Target: TorD/DmsD family molecular chaperone, from *Hippea*

Target sequence: MDRPNTSPSFLAGRRAFSLDVKGLSVALGLCADLLFYPDEDIRQDLKNLFGLVNISTEEVEGLLEGLSLEDLQAHYIALFDVNRESIQCVPYESWWQKGRLMGDVAIELKDFYRSCGFDFNEDEFKMPADHVSLQIAFICRLLDEGMVDEACFMINKHTDWIGRLYSCVEQRSKIYGKLLRITLDLINDIKEGELCRRES

Starting binder, a minibinder of 88 residues: MEEEEEDDEELIELAISIFEFFAAKIVYKSYIKPGYDAEASMKRFLKLLEKKLKKAGFSDETIEELLEEFYEEMNEALQKRREAEEEE

Backbone model:
């Protein structure tokens, strides 16, 4: 089994995976789903993702070894819940840009989503618009709607911070570190592919 | 007895945090995933949360109040989403 580039990439322009645009969107959508709170067994979604990106699906069993769903849920909260005093890997762009939650970035993203036709009601949406899971899921949705320019804008302007989140998470979580690594590689493949290479 | 009350407050705050993560997930997936069965997911989650609260030793009255509040909030969000779909 060949594994795509596993080191932090200053090799801009090199694709990690051999996926067309639809395959990239499907894989990215699985990443977005897996970066939300795990309310169900995630084994099958992990196997589907790893199969798409040519990672051995036997690695899924190793990542989940000894972890019940309850263990994974507690792990997620310990890692990503900003209401905990011990949080270090803050999953919001505004924190990495300005050192605080609910900053200008979250407002800018909410306005952008609305301009793309996705009116997220604040009363219904308890998570700020700059959460990593929401940004990735929105990019996936834009690609699926054929809104390529908008997806490329999101990738070019609002995903650089995810590398910093990854560096924090990989020290604390094998499974979420792996997921963020794959997510970053998928984003780079889209960014350096024909869809977005004309954006300057 | 006083320690038990402080533990209950922390457990209630944790339950609210878990609910807020899940509520955001349901509403969001309703926008981005055609055919997502938000109602089934809501019922499954509320049953799971009820079970966790009972194991933690919460009274039936407290559990009922929390679950009713969570259900009403989620049902309101789902109703707004259904109305938006019927318009367009």
């Amino acid at each position: 089994m060949d594994r795509p580039n596993t080191s932090p990439s200053f090799l801009a322009g090199r694709r990690a995976f051999s996926l067309d645009v639809k395959g990239l969107s499907v894989a990215l959508g699985l990443c977005a789903d897996l970066l939300f709170y795990p309310d169900e067994d995630i084994r099958q979604d992990l196997k589907n993702l790893f199969g798409l990106v040519n990672i051995s699906t036997e690695e899924v069993e190793g990542l989940l070894e000894g972890l019940s769903l309850e263990d994974l849920q507690a792990h997620y909260i310990a890692l990503f819940d900003v209401n905990r005093e011990s949080i270090q890997c803050v999953p919001y762009e505004s924190w990495w840009q300005k050192g605080r939650l609910m900053g200008d970035v979250a407002i800018e993203l909410k306005d952008f989503y609305r301009s793309c036709g996705f009116d997220f009601n604040e009363d219904e949406f308890k998570m700020p618009a700059d959460h990593v899971s929401l940004q990735i899921a929105f990019i996936c949705r834009l690609l699926d709607e054929g809104m390529v320019d908008e997806a490329c804008f999101m990738i070019n302007k609002h995903t650089d911070w995810i590398g910093r989140l990854y560096s924090c998470v990989e020290q604390r979580s094998k499974i979420y570190g792996k997921l963020l690594r794959i997510t970053l590689d998928l984003i780079n493949d889209i960014k350096e592919g024909e869809l977005c290479r004309r954006e300057s | 007895m006083e320690e038990e009350e402080e533990d209950d407050e922390e457990l209630i705050e944790l339950a609210i945090s878990i609910f807020e993560f899940f509520a955001a997930k349901i509403v969001y997936k309703s926008y981005i995933k055609p055919g997502y069965d938000a109602e089934a997911s809501m019922k499954r989650f509320l049953k799971l949360l009820e079970k966790k609260l009972k194991k933690a030793g919460f009274s039936d009255e407290t559990i009922e109040e929390l679950l009713e509040e969570f259900y009403e909030e989620m049902n309101e969000a789902l109703q707004k989403r259904r109305e938006a779909e019927e318009e367009e």

Every structure and every binding outcome described here is computed; none has been measured.

### Variant 1: Tyr28Lys

The interaction between the target and the Tyr28Lys variant is predicted to suffer, and the starting sequence remains the working design. Residue 28 lies on the binder's helix 1. Its tyrosine nestles among the target's Phe36, Phe120, Phe125, Leu134 and Ala137, a largely greasy and aromatic neighborhood. The model cannot place the lysine version reliably, so no replacement contacts can be read. The likely reason is that a charged side chain suits such nonpolar surroundings poorly.

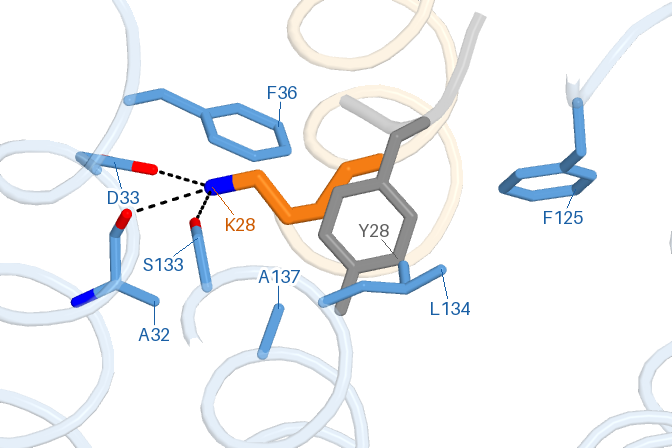
Close-up of Tyr28Lys, with the old side chain in gray, the new one in orange and target residues, including Phe36, Phe125, Leu134 and Ala137, in blue. Dashes in these pictures mark polar contacts in a single prediction; only those that persist from model to model count as bonds in the text.

### Variant 2: Ala77Ser

Ala77Ser likely makes the binder, relative to the working design, neither tighter nor looser. The substitution is not carried forward. Residue 77 sits on helix 3, where the alanine rests against the target's Glu124. The serine keeps that contact, while the binder's nearby Lys80 loses its own contact with Glu124. Serine is nearly as small as alanine, which probably explains why so little changes in the prediction.

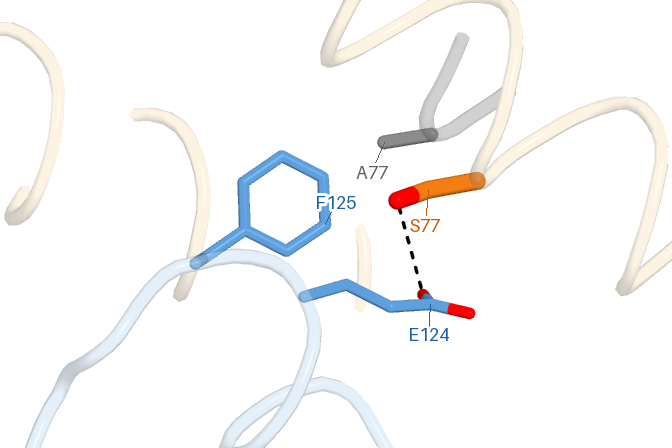
Close-up of Ala77Ser beside the target's Glu124 and Phe125.

### Variant 3: Tyr28Arg + Lys33Phe + Ala77Lys

Summary line: Tyr28Arg + Lys33Phe + Ala77Lys and predicted binding to the target. Direction: downward, by a large margin. The working design stays as it was. Before the change, Tyr28 fills the nonpolar patch described above, Lys33 in the loop after helix 1 forms a salt bridge with the target's Asp33, and Ala77 touches the target's Glu124. None of the three new side chains has a dependable modelled position. Losing the positive charge opposite Asp33 may contribute, but the three substitutions cannot be separated here.

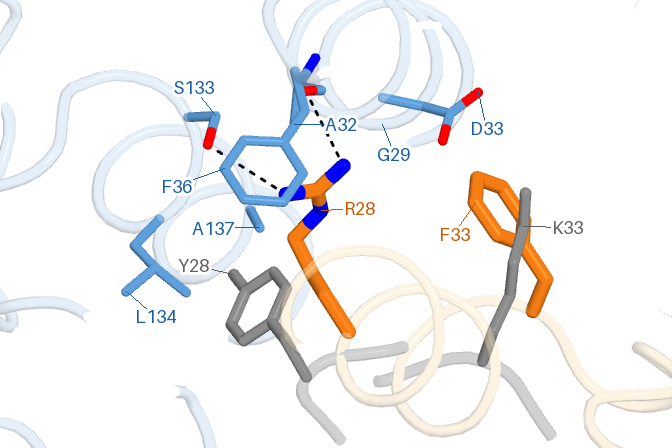
Close-up of Tyr28Arg and Lys33Phe, with the target's Asp33, Phe36, Leu134 and Ala137 among the residues drawn.

### Variant 4: Glu20Tyr + Phe21Asp

The predicted effect of Glu20Tyr + Phe21Asp on binding is negative, so neither substitution is kept. Both positions are on helix 1. Glu20 has only a glancing contact with the target's Lys126. Phe21 is far more engaged, lying against the target's Tyr37, Tyr76, Ile77, Asp81 and Met127. Neither replacement is placed with confidence. Aspartate would bring a negative charge close to the target's own Asp81, a plausible handicap, though the share due to Glu20Tyr remains unknown.

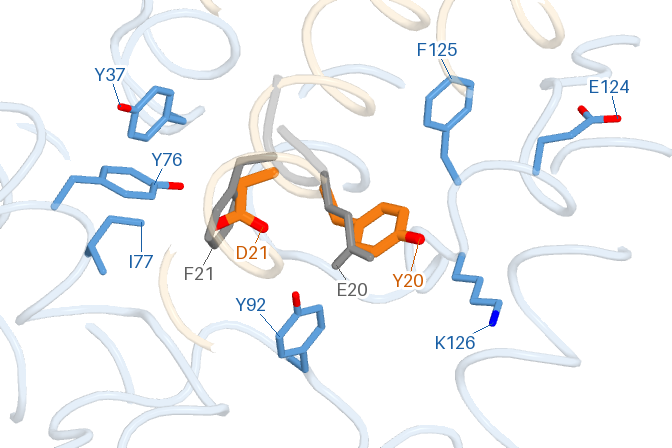
Close-up of Phe21Asp and Glu20Tyr, with the target's Tyr37, Tyr76, Ile77 and Lys126 among the residues drawn.

### Variant 5: Tyr28Leu + Ala84Arg

With Tyr28Leu + Ala84Arg, the binder may well bind the target more avidly, and this variant becomes the working design. Leu28 keeps the tyrosine's contacts with the target's Phe36 and Leu134, adds Met127, and gives up Phe120, Phe125 and Ala137. On helix 3, Ala84 has no lasting contact, whereas Arg84 forms a salt bridge with the target's Glu124. Elsewhere, Ala24 gains Phe36, and the Lys25 side chain gains a salt bridge with Asp33 and a hydrogen bond to its backbone. A nonpolar residue at 28 and opposite charges at 84 both fit their surroundings, but the pair is tested only together.

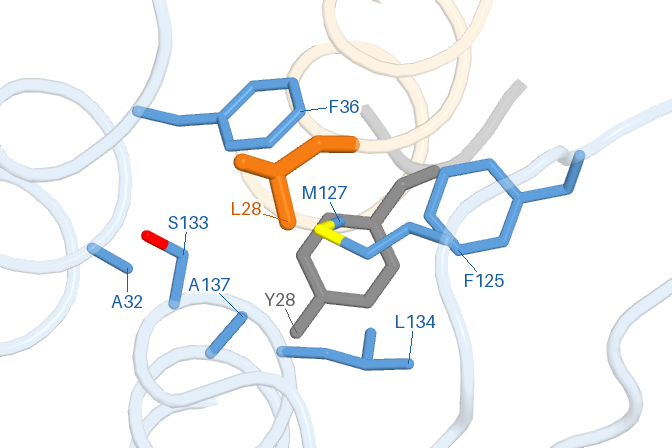
Close-up of Tyr28Leu among target residues including Phe36, Met127 and Leu134.

### Variant 6: Ala23Met

The interaction between the target and the Ala23Met variant is predicted to be unaffected, and the working design keeps Ala23. This helix 1 position has no steady contact with the target. Methionine reaches the target's Phe125, a sensible nonpolar pairing, yet the prediction shows no benefit. The contacts do not explain why the added touch counts for so little.

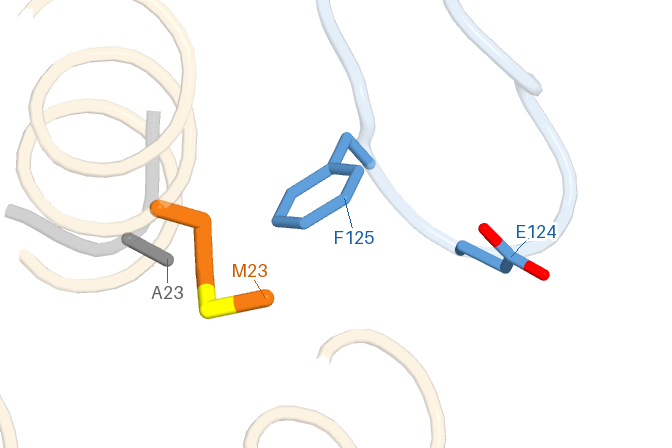
Close-up of Ala23Met near the target's Glu124 and Phe125.

### Variant 7: Phe21Val + Ala24Ser

Phe21Val + Ala24Ser likely makes the binder, relative to the working design, a much looser binder. Neither substitution is kept. On helix 1, Phe21 touches the target's Phe36, Tyr37, Tyr76, Ile77 and Asp81; Val21 retains only Phe36. Ala24 exchanges its contact with Phe36 for one between Ser24 and Met127. The binder's Ile32 also loses the target's Asp33, and Lys80 loses Glu124. Valine's smaller side chain probably covers less of the surface than phenylalanine, but the effect of Ala24Ser is not isolated.

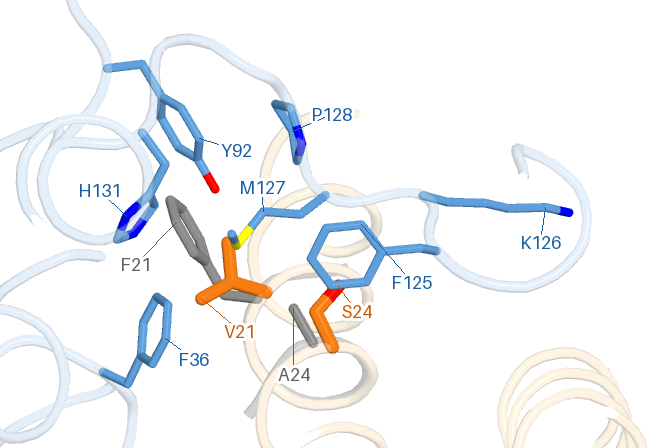
Close-up of Phe21Val and Ala24Ser, with the old binder laid onto the new pose and the target's Phe36, Lys126 and Met127 among the residues drawn.

### Variant 8: Ser17Arg + Ala23Glu + Tyr31Phe

Summary line: Ser17Arg + Ala23Glu + Tyr31Phe and predicted binding to the target. Direction: upward. All three substitutions, each on helix 1, enter the working design. Ser17 has a hydrogen bond to the target's Asp81; Arg17 replaces it with a salt bridge. Residue 23, previously without a steady partner, now forms a salt bridge with Lys126. At position 31, phenylalanine keeps the target's Phe118, Ala137 and Arg141, trades Phe120 for Phe125 and Phe138, and makes a hydrogen bond to Arg141 through its own backbone. Ala77 and Lys80 lose their contacts with Glu124. Matched charges at 17 and 23 are a likely help, with no way to divide the credit.

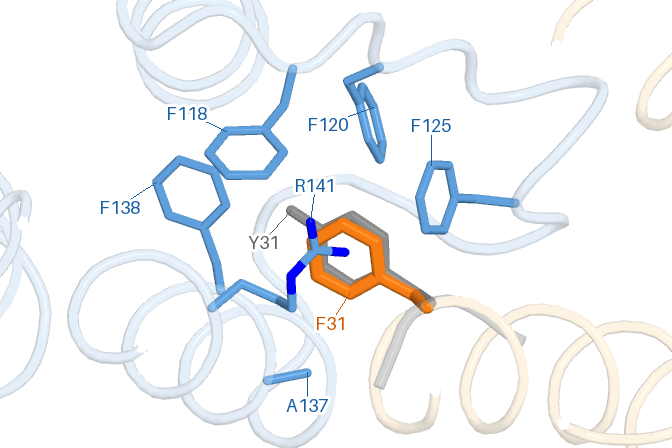
Close-up of Tyr31Phe, with the target's Phe118, Phe125, Phe138 and Arg141 among the residues drawn.

### Variant 9: Lys25Tyr

The predicted effect of Lys25Tyr on binding is strongly negative, and Lys25 stays in the working design. This helix 1 lysine is heavily occupied: its side chain forms hydrogen bonds to the backbone of the target's Asp33, Phe36 and Tyr37, forms salt bridges with Asp33 and Asp39, and lies along Phe36 and Asp39. The tyrosine's position cannot be trusted in the model. Tyrosine lacks lysine's positive charge, so it cannot replace the two salt bridges, which probably accounts for much of the loss.

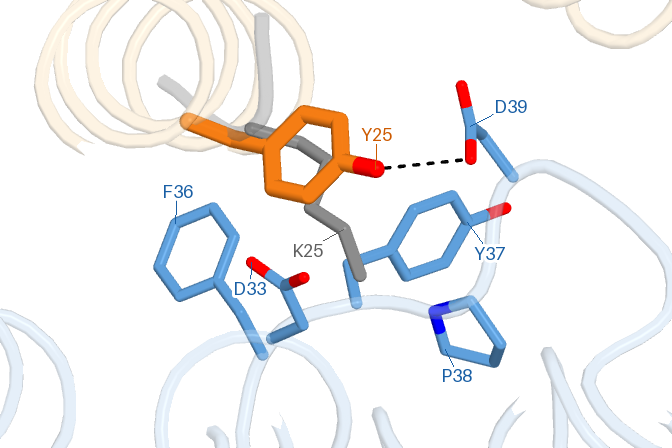
Close-up of Lys25Tyr beside the target's Asp33, Phe36, Tyr37 and Asp39.

### Variant 10: Lys33Arg + Tyr36Lys

With Lys33Arg + Tyr36Lys, the binder may well bind the target less avidly, so the working design is unchanged. Both residues are in the loop between helices 1 and 2. Lys33 grazes the target's Asp33 and Tyr36 grazes Asp39; neither replacement has a steady contact. Nearby, Phe21 loses the target's Phe36 and Lys29 loses Asp33, while Leu28 gains Met127. Lys33Arg preserves the positive charge, so charge alone does not explain the result, and the contacts give only a partial account.

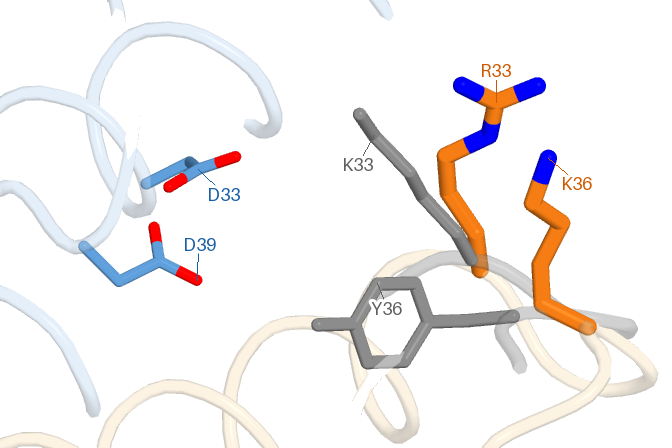
Close-up of Lys33Arg and Tyr36Lys near the target's Asp33 and Asp39.

### Variant 11: Lys52Tyr

The interaction between the target and the Lys52Tyr variant is predicted to benefit, and Tyr52 joins the working design. On helix 2, Lys52 has one hydrogen bond, to the target's Gln73. Tyrosine keeps a hydrogen bond there and also lies against Glu70 and Gln73. Leu28 gains Met127, Lys29 gains a salt bridge with Asp33, and Phe45 gains Asp39. This is a single substitution, so the predicted gain belongs to it. Tyrosine's combination of a broad aromatic ring and a polar hydroxyl likely suits this spot.

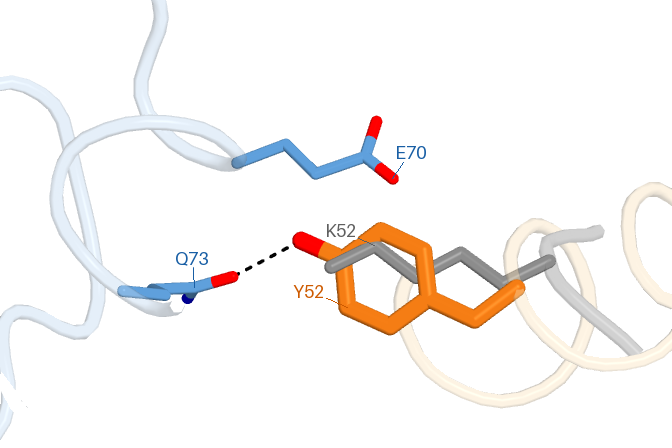
Close-up of Lys52Tyr beside the target's Glu70 and Gln73.

### Variant 12: Ala24Leu + Lys25His + Tyr52Lys

Ala24Leu + Lys25His + Tyr52Lys likely makes the binder, relative to the working design, a far looser binder. None of the three is carried forward. Ala24 touches the target's Phe36 and Lys126, Lys25 holds its network around Asp33 and Asp39, and Tyr52 engages Glu70 and Gln73. The model gives no reliable position for any replacement. Histidine is usually mostly uncharged near neutral pH, so weaker pairing with the two aspartates is a reasonable suspicion, though all three changes are entangled.

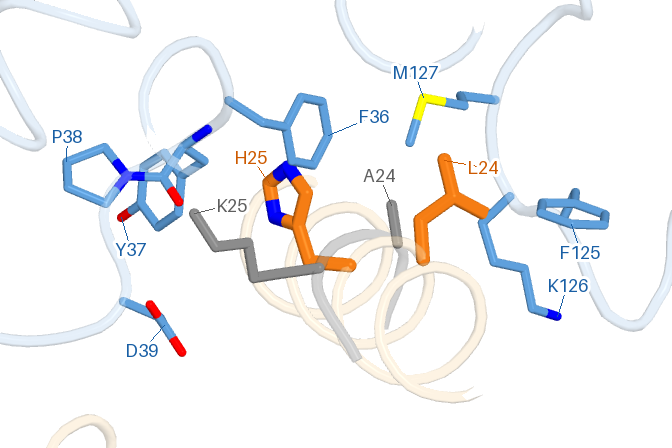
Close-up of Lys25His and Ala24Leu, with the variant laid onto the earlier design's pose and the target's Phe36, Tyr37, Asp39 and Lys126 among the residues drawn.

### Variant 13: Leu14Glu + Leu28Phe + Arg81Glu

Summary line: Leu14Glu + Leu28Phe + Arg81Glu and predicted binding to the target. Direction: downward, by a large margin. The working design stands. Leu14, on helix 1, brushes the target's Ile77, and Arg81, on helix 3, brushes Glu124; both glutamates lose touch. Phe28 keeps Leu134 but exchanges Phe36, Met127 and Ser133 for Phe125 and Ala137. Lys33 gains a salt bridge with Asp33 and Glu20 a contact with Lys126, but Arg17 loses its salt bridge with Asp81, Ile18 loses Tyr37 and Phe21 loses Ile77. Glutamate is poorly matched to either Ile77 or Glu124, a possible cause; Leu28Phe cannot be judged separately.

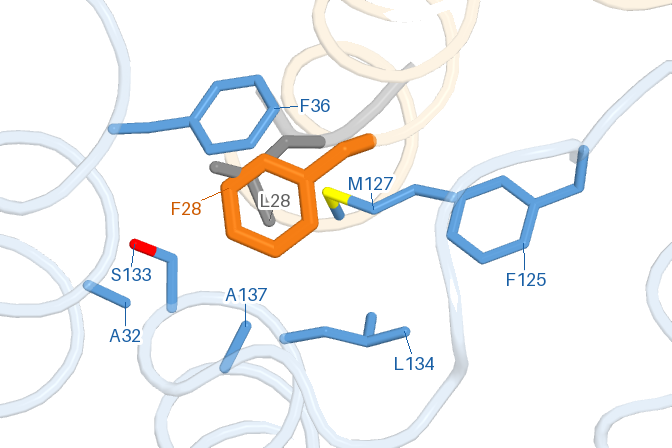
Close-up of Leu28Phe, with the target's Phe36, Phe125, Leu134 and Ala137 among the residues drawn.

### Variant 14: Glu23Asp + Ala24Leu + Arg81Leu

The predicted effect of Glu23Asp + Ala24Leu + Arg81Leu on binding is negative, and the working design keeps its residues. Glu23 touches the target's Lys126; Asp23 only skims Phe125 and Met127. Leu24 retains Phe36, loses Lys126, and gains Met127, His131 and Leu134. Residue 81 swaps a faint contact with Glu124 for one with Phe125. The binder also shifts on the target: Phe21 loses Asp81 and Phe22 loses Tyr37 and Asp39, although Leu14 gains Ile77, Val27 gains Phe120, and Ser30 gains a backbone hydrogen bond to Arg141. The larger leucine may help displace helix 1, but the grouping leaves this open.

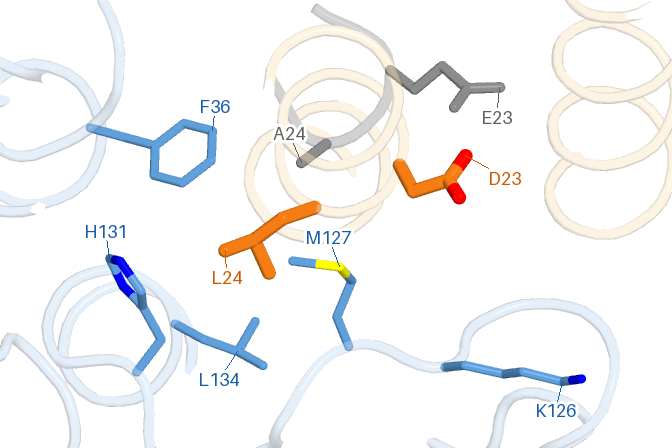
Close-up of Ala24Leu and Glu23Asp beside the target's Phe36, Lys126, Met127, His131 and Leu134.

### Variant 15: Phe22Ser + Lys55His

With Phe22Ser + Lys55His, the binder may well bind the target less avidly. Both substitutions are set aside. Phe22, on helix 1, contacts the target's Tyr37 and Asp39, whereas Ser22 only grazes Tyr37. On helix 2, Lys55 gives up its salt bridge with Glu70, and His55 finds no steady partner. Ile18 also loses Tyr37, and Arg44 loses both its salt bridge with Asp39 and its hydrogen bond to that residue's backbone. The lost charge pairing at Glu70 is a likely contributor, while the part played by Phe22Ser is unclear.

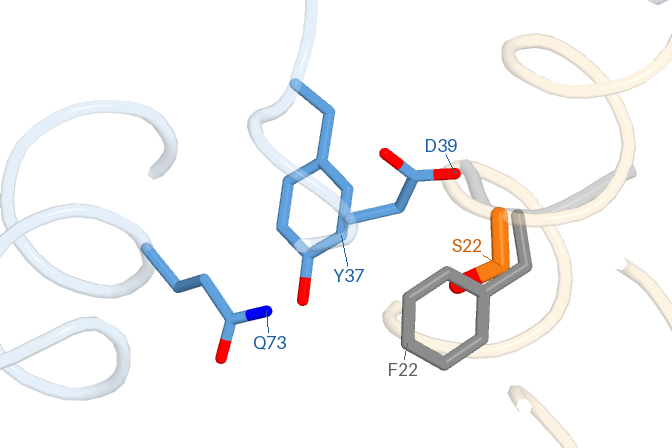
Close-up of Phe22Ser near the target's Tyr37, Asp39 and Gln73.

### Variant 16: Leu14Phe + Phe21Leu + Phe22Ala

The interaction between the target and the Leu14Phe + Phe21Leu + Phe22Ala variant is predicted to benefit, and all three helix 1 substitutions enter the working design. Phe14 turns a faint touch on the target's Ile77 into a fuller contact. Leu21 keeps Tyr37 and Ile77 but releases Phe36, Tyr76 and Asp81, and Ala22 only skims Tyr37 and Asp39. Arg17 gains Asn83, Lys25 gains a further contact with Asp33, and Ser41 gains a hydrogen bond to Asp39. Ile18 loses Tyr37, Leu28 loses Ser133, and Lys29 loses its salt bridge with Asp33. The nonpolar match between Phe14 and Ile77 may help; the individual contributions are unresolved.

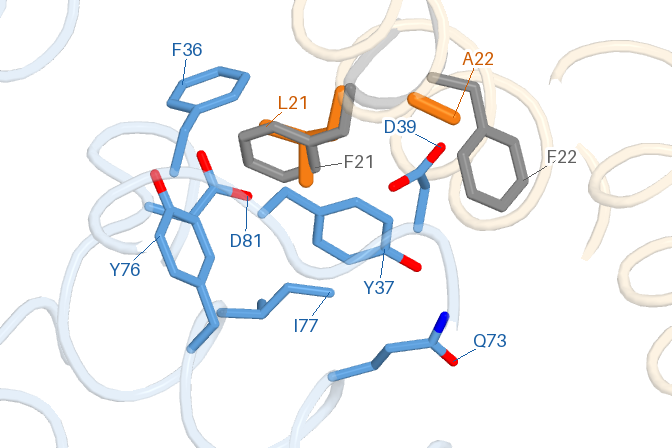
Close-up of Phe21Leu and Phe22Ala, with the target's Tyr37, Asp39, Tyr76 and Ile77 among the residues drawn.

### Variant 17: Phe14Arg + Tyr36Ala + Lys55Leu

Phe14Arg + Tyr36Ala + Lys55Leu likely makes the binder, relative to the working design, a looser binder, so none is adopted. Phe14 loses the target's Ile77, Tyr36 loses a light touch on Glu40, and Lys55 again loses its salt bridge with Glu70. No replacement forms a steady contact. Arg17 loses Asn83, Lys25 loses its hydrogen bond to the backbone of Phe36, and Ser41 loses Asp39. Ile18 regains Tyr37, Leu28 regains Ser133, and Phe31 gains Leu134. Uncharged leucine cannot pair with Glu70, one probable cost among three mixed changes.

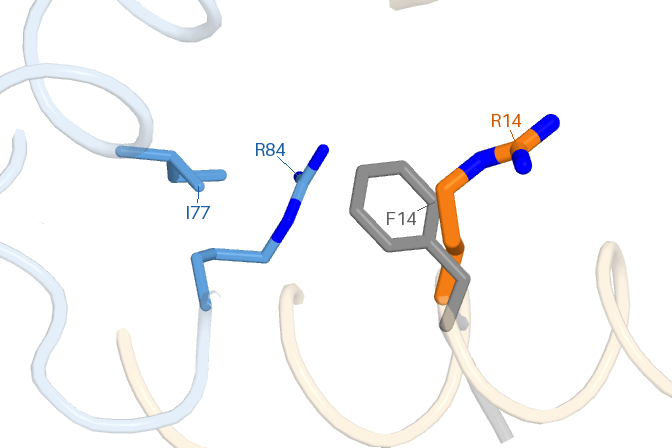
Close-up of Phe14Arg near the target's Ile77 and Arg84.

### Variant 18: Phe31Leu + Tyr36Trp + Glu88Ile

Summary line: Phe31Leu + Tyr36Trp + Glu88Ile and predicted binding to the target. Direction: downward, by a large margin. The working design is retained. Leu31 keeps the target's Ala137 and Arg141 but loses Phe118, Phe125, Phe138 and the backbone hydrogen bond to Arg141. Trp36 loses the light touch on Glu40, and residue 88, at the chain's end, has no steady contact before or after. Leu21 trades Ile77 for Phe36, Ala24 trades Lys126 for Met127, Lys25 loses a contact with Asp33, and Leu28 gains Ser133. Losing an aromatic ring among the target's phenylalanines is a likely factor, though not an isolated one.

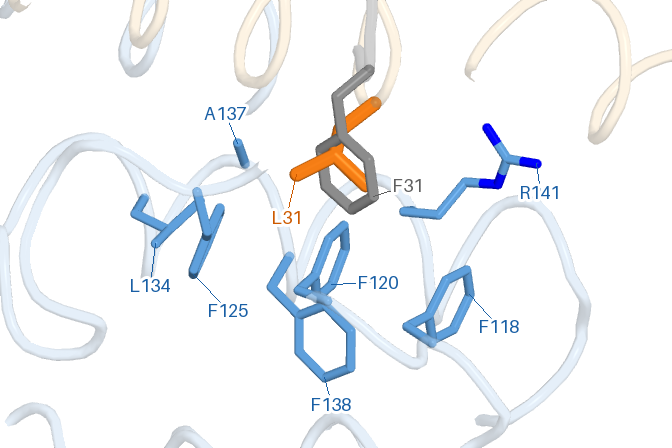
Close-up of Phe31Leu, with the target's Phe118, Phe125, Phe138 and Arg141 among the residues drawn.

### The best design

The best design overall is Variant 16, predicted to bind far better than the starting binder.

Final sequence: MEEEEEDDEELIEFAIRIFELAEAKIVLKSFIKPGYDAEASMKRFLKLLEKYLKKAGFSDETIEELLEEFYEEMNEALQKRREREEEE

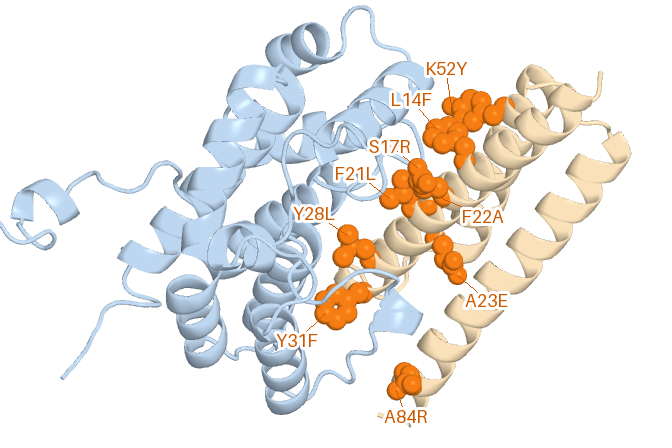
The whole final complex, with the target in pale blue, the binder in pale orange and the side chains that differ from the start as orange spheres.

### What this target wants from a binder

The predictions favor a binder whose helix 1 carries most of the interface, supported by charged and polar contacts from helices 2 and 3.

Lysine at 25 has the clearest support: it answers the target's Asp33 and Asp39, and tyrosine alone in its place is strongly unfavorable. Position 28 favors an uncharged, nonpolar side chain, with leucine in the best design. Lysine alone is unfavorable there, while phenylalanine remains unresolved because it was tried only alongside other changes. Position 31 appears to favor phenylalanine among the target's own phenylalanines. Positions 14 and 21 also seem to favor nonpolar residues, phenylalanine and leucine respectively, though size matters in ways these grouped trials do not settle.

On helix 2, tyrosine at 52 is supported by a single substitution, and lysine at 55 is worth keeping opposite Glu70. Arginine at 17 and 84 and glutamate at 23 offer charges opposite to those of their target partners, but their separate value is untested.

The predictions advise against charged residues at 28 and against giving up the positive charge at 25. More tentatively, they caution against acidic residues at 14 and 21 and against replacing the small alanine at 24. Position 22 is a reminder that more contact is not always better: alanine belongs to the best design despite touching less than phenylalanine. Position 77 tolerates serine, and the preferences at 33 and 36 remain open.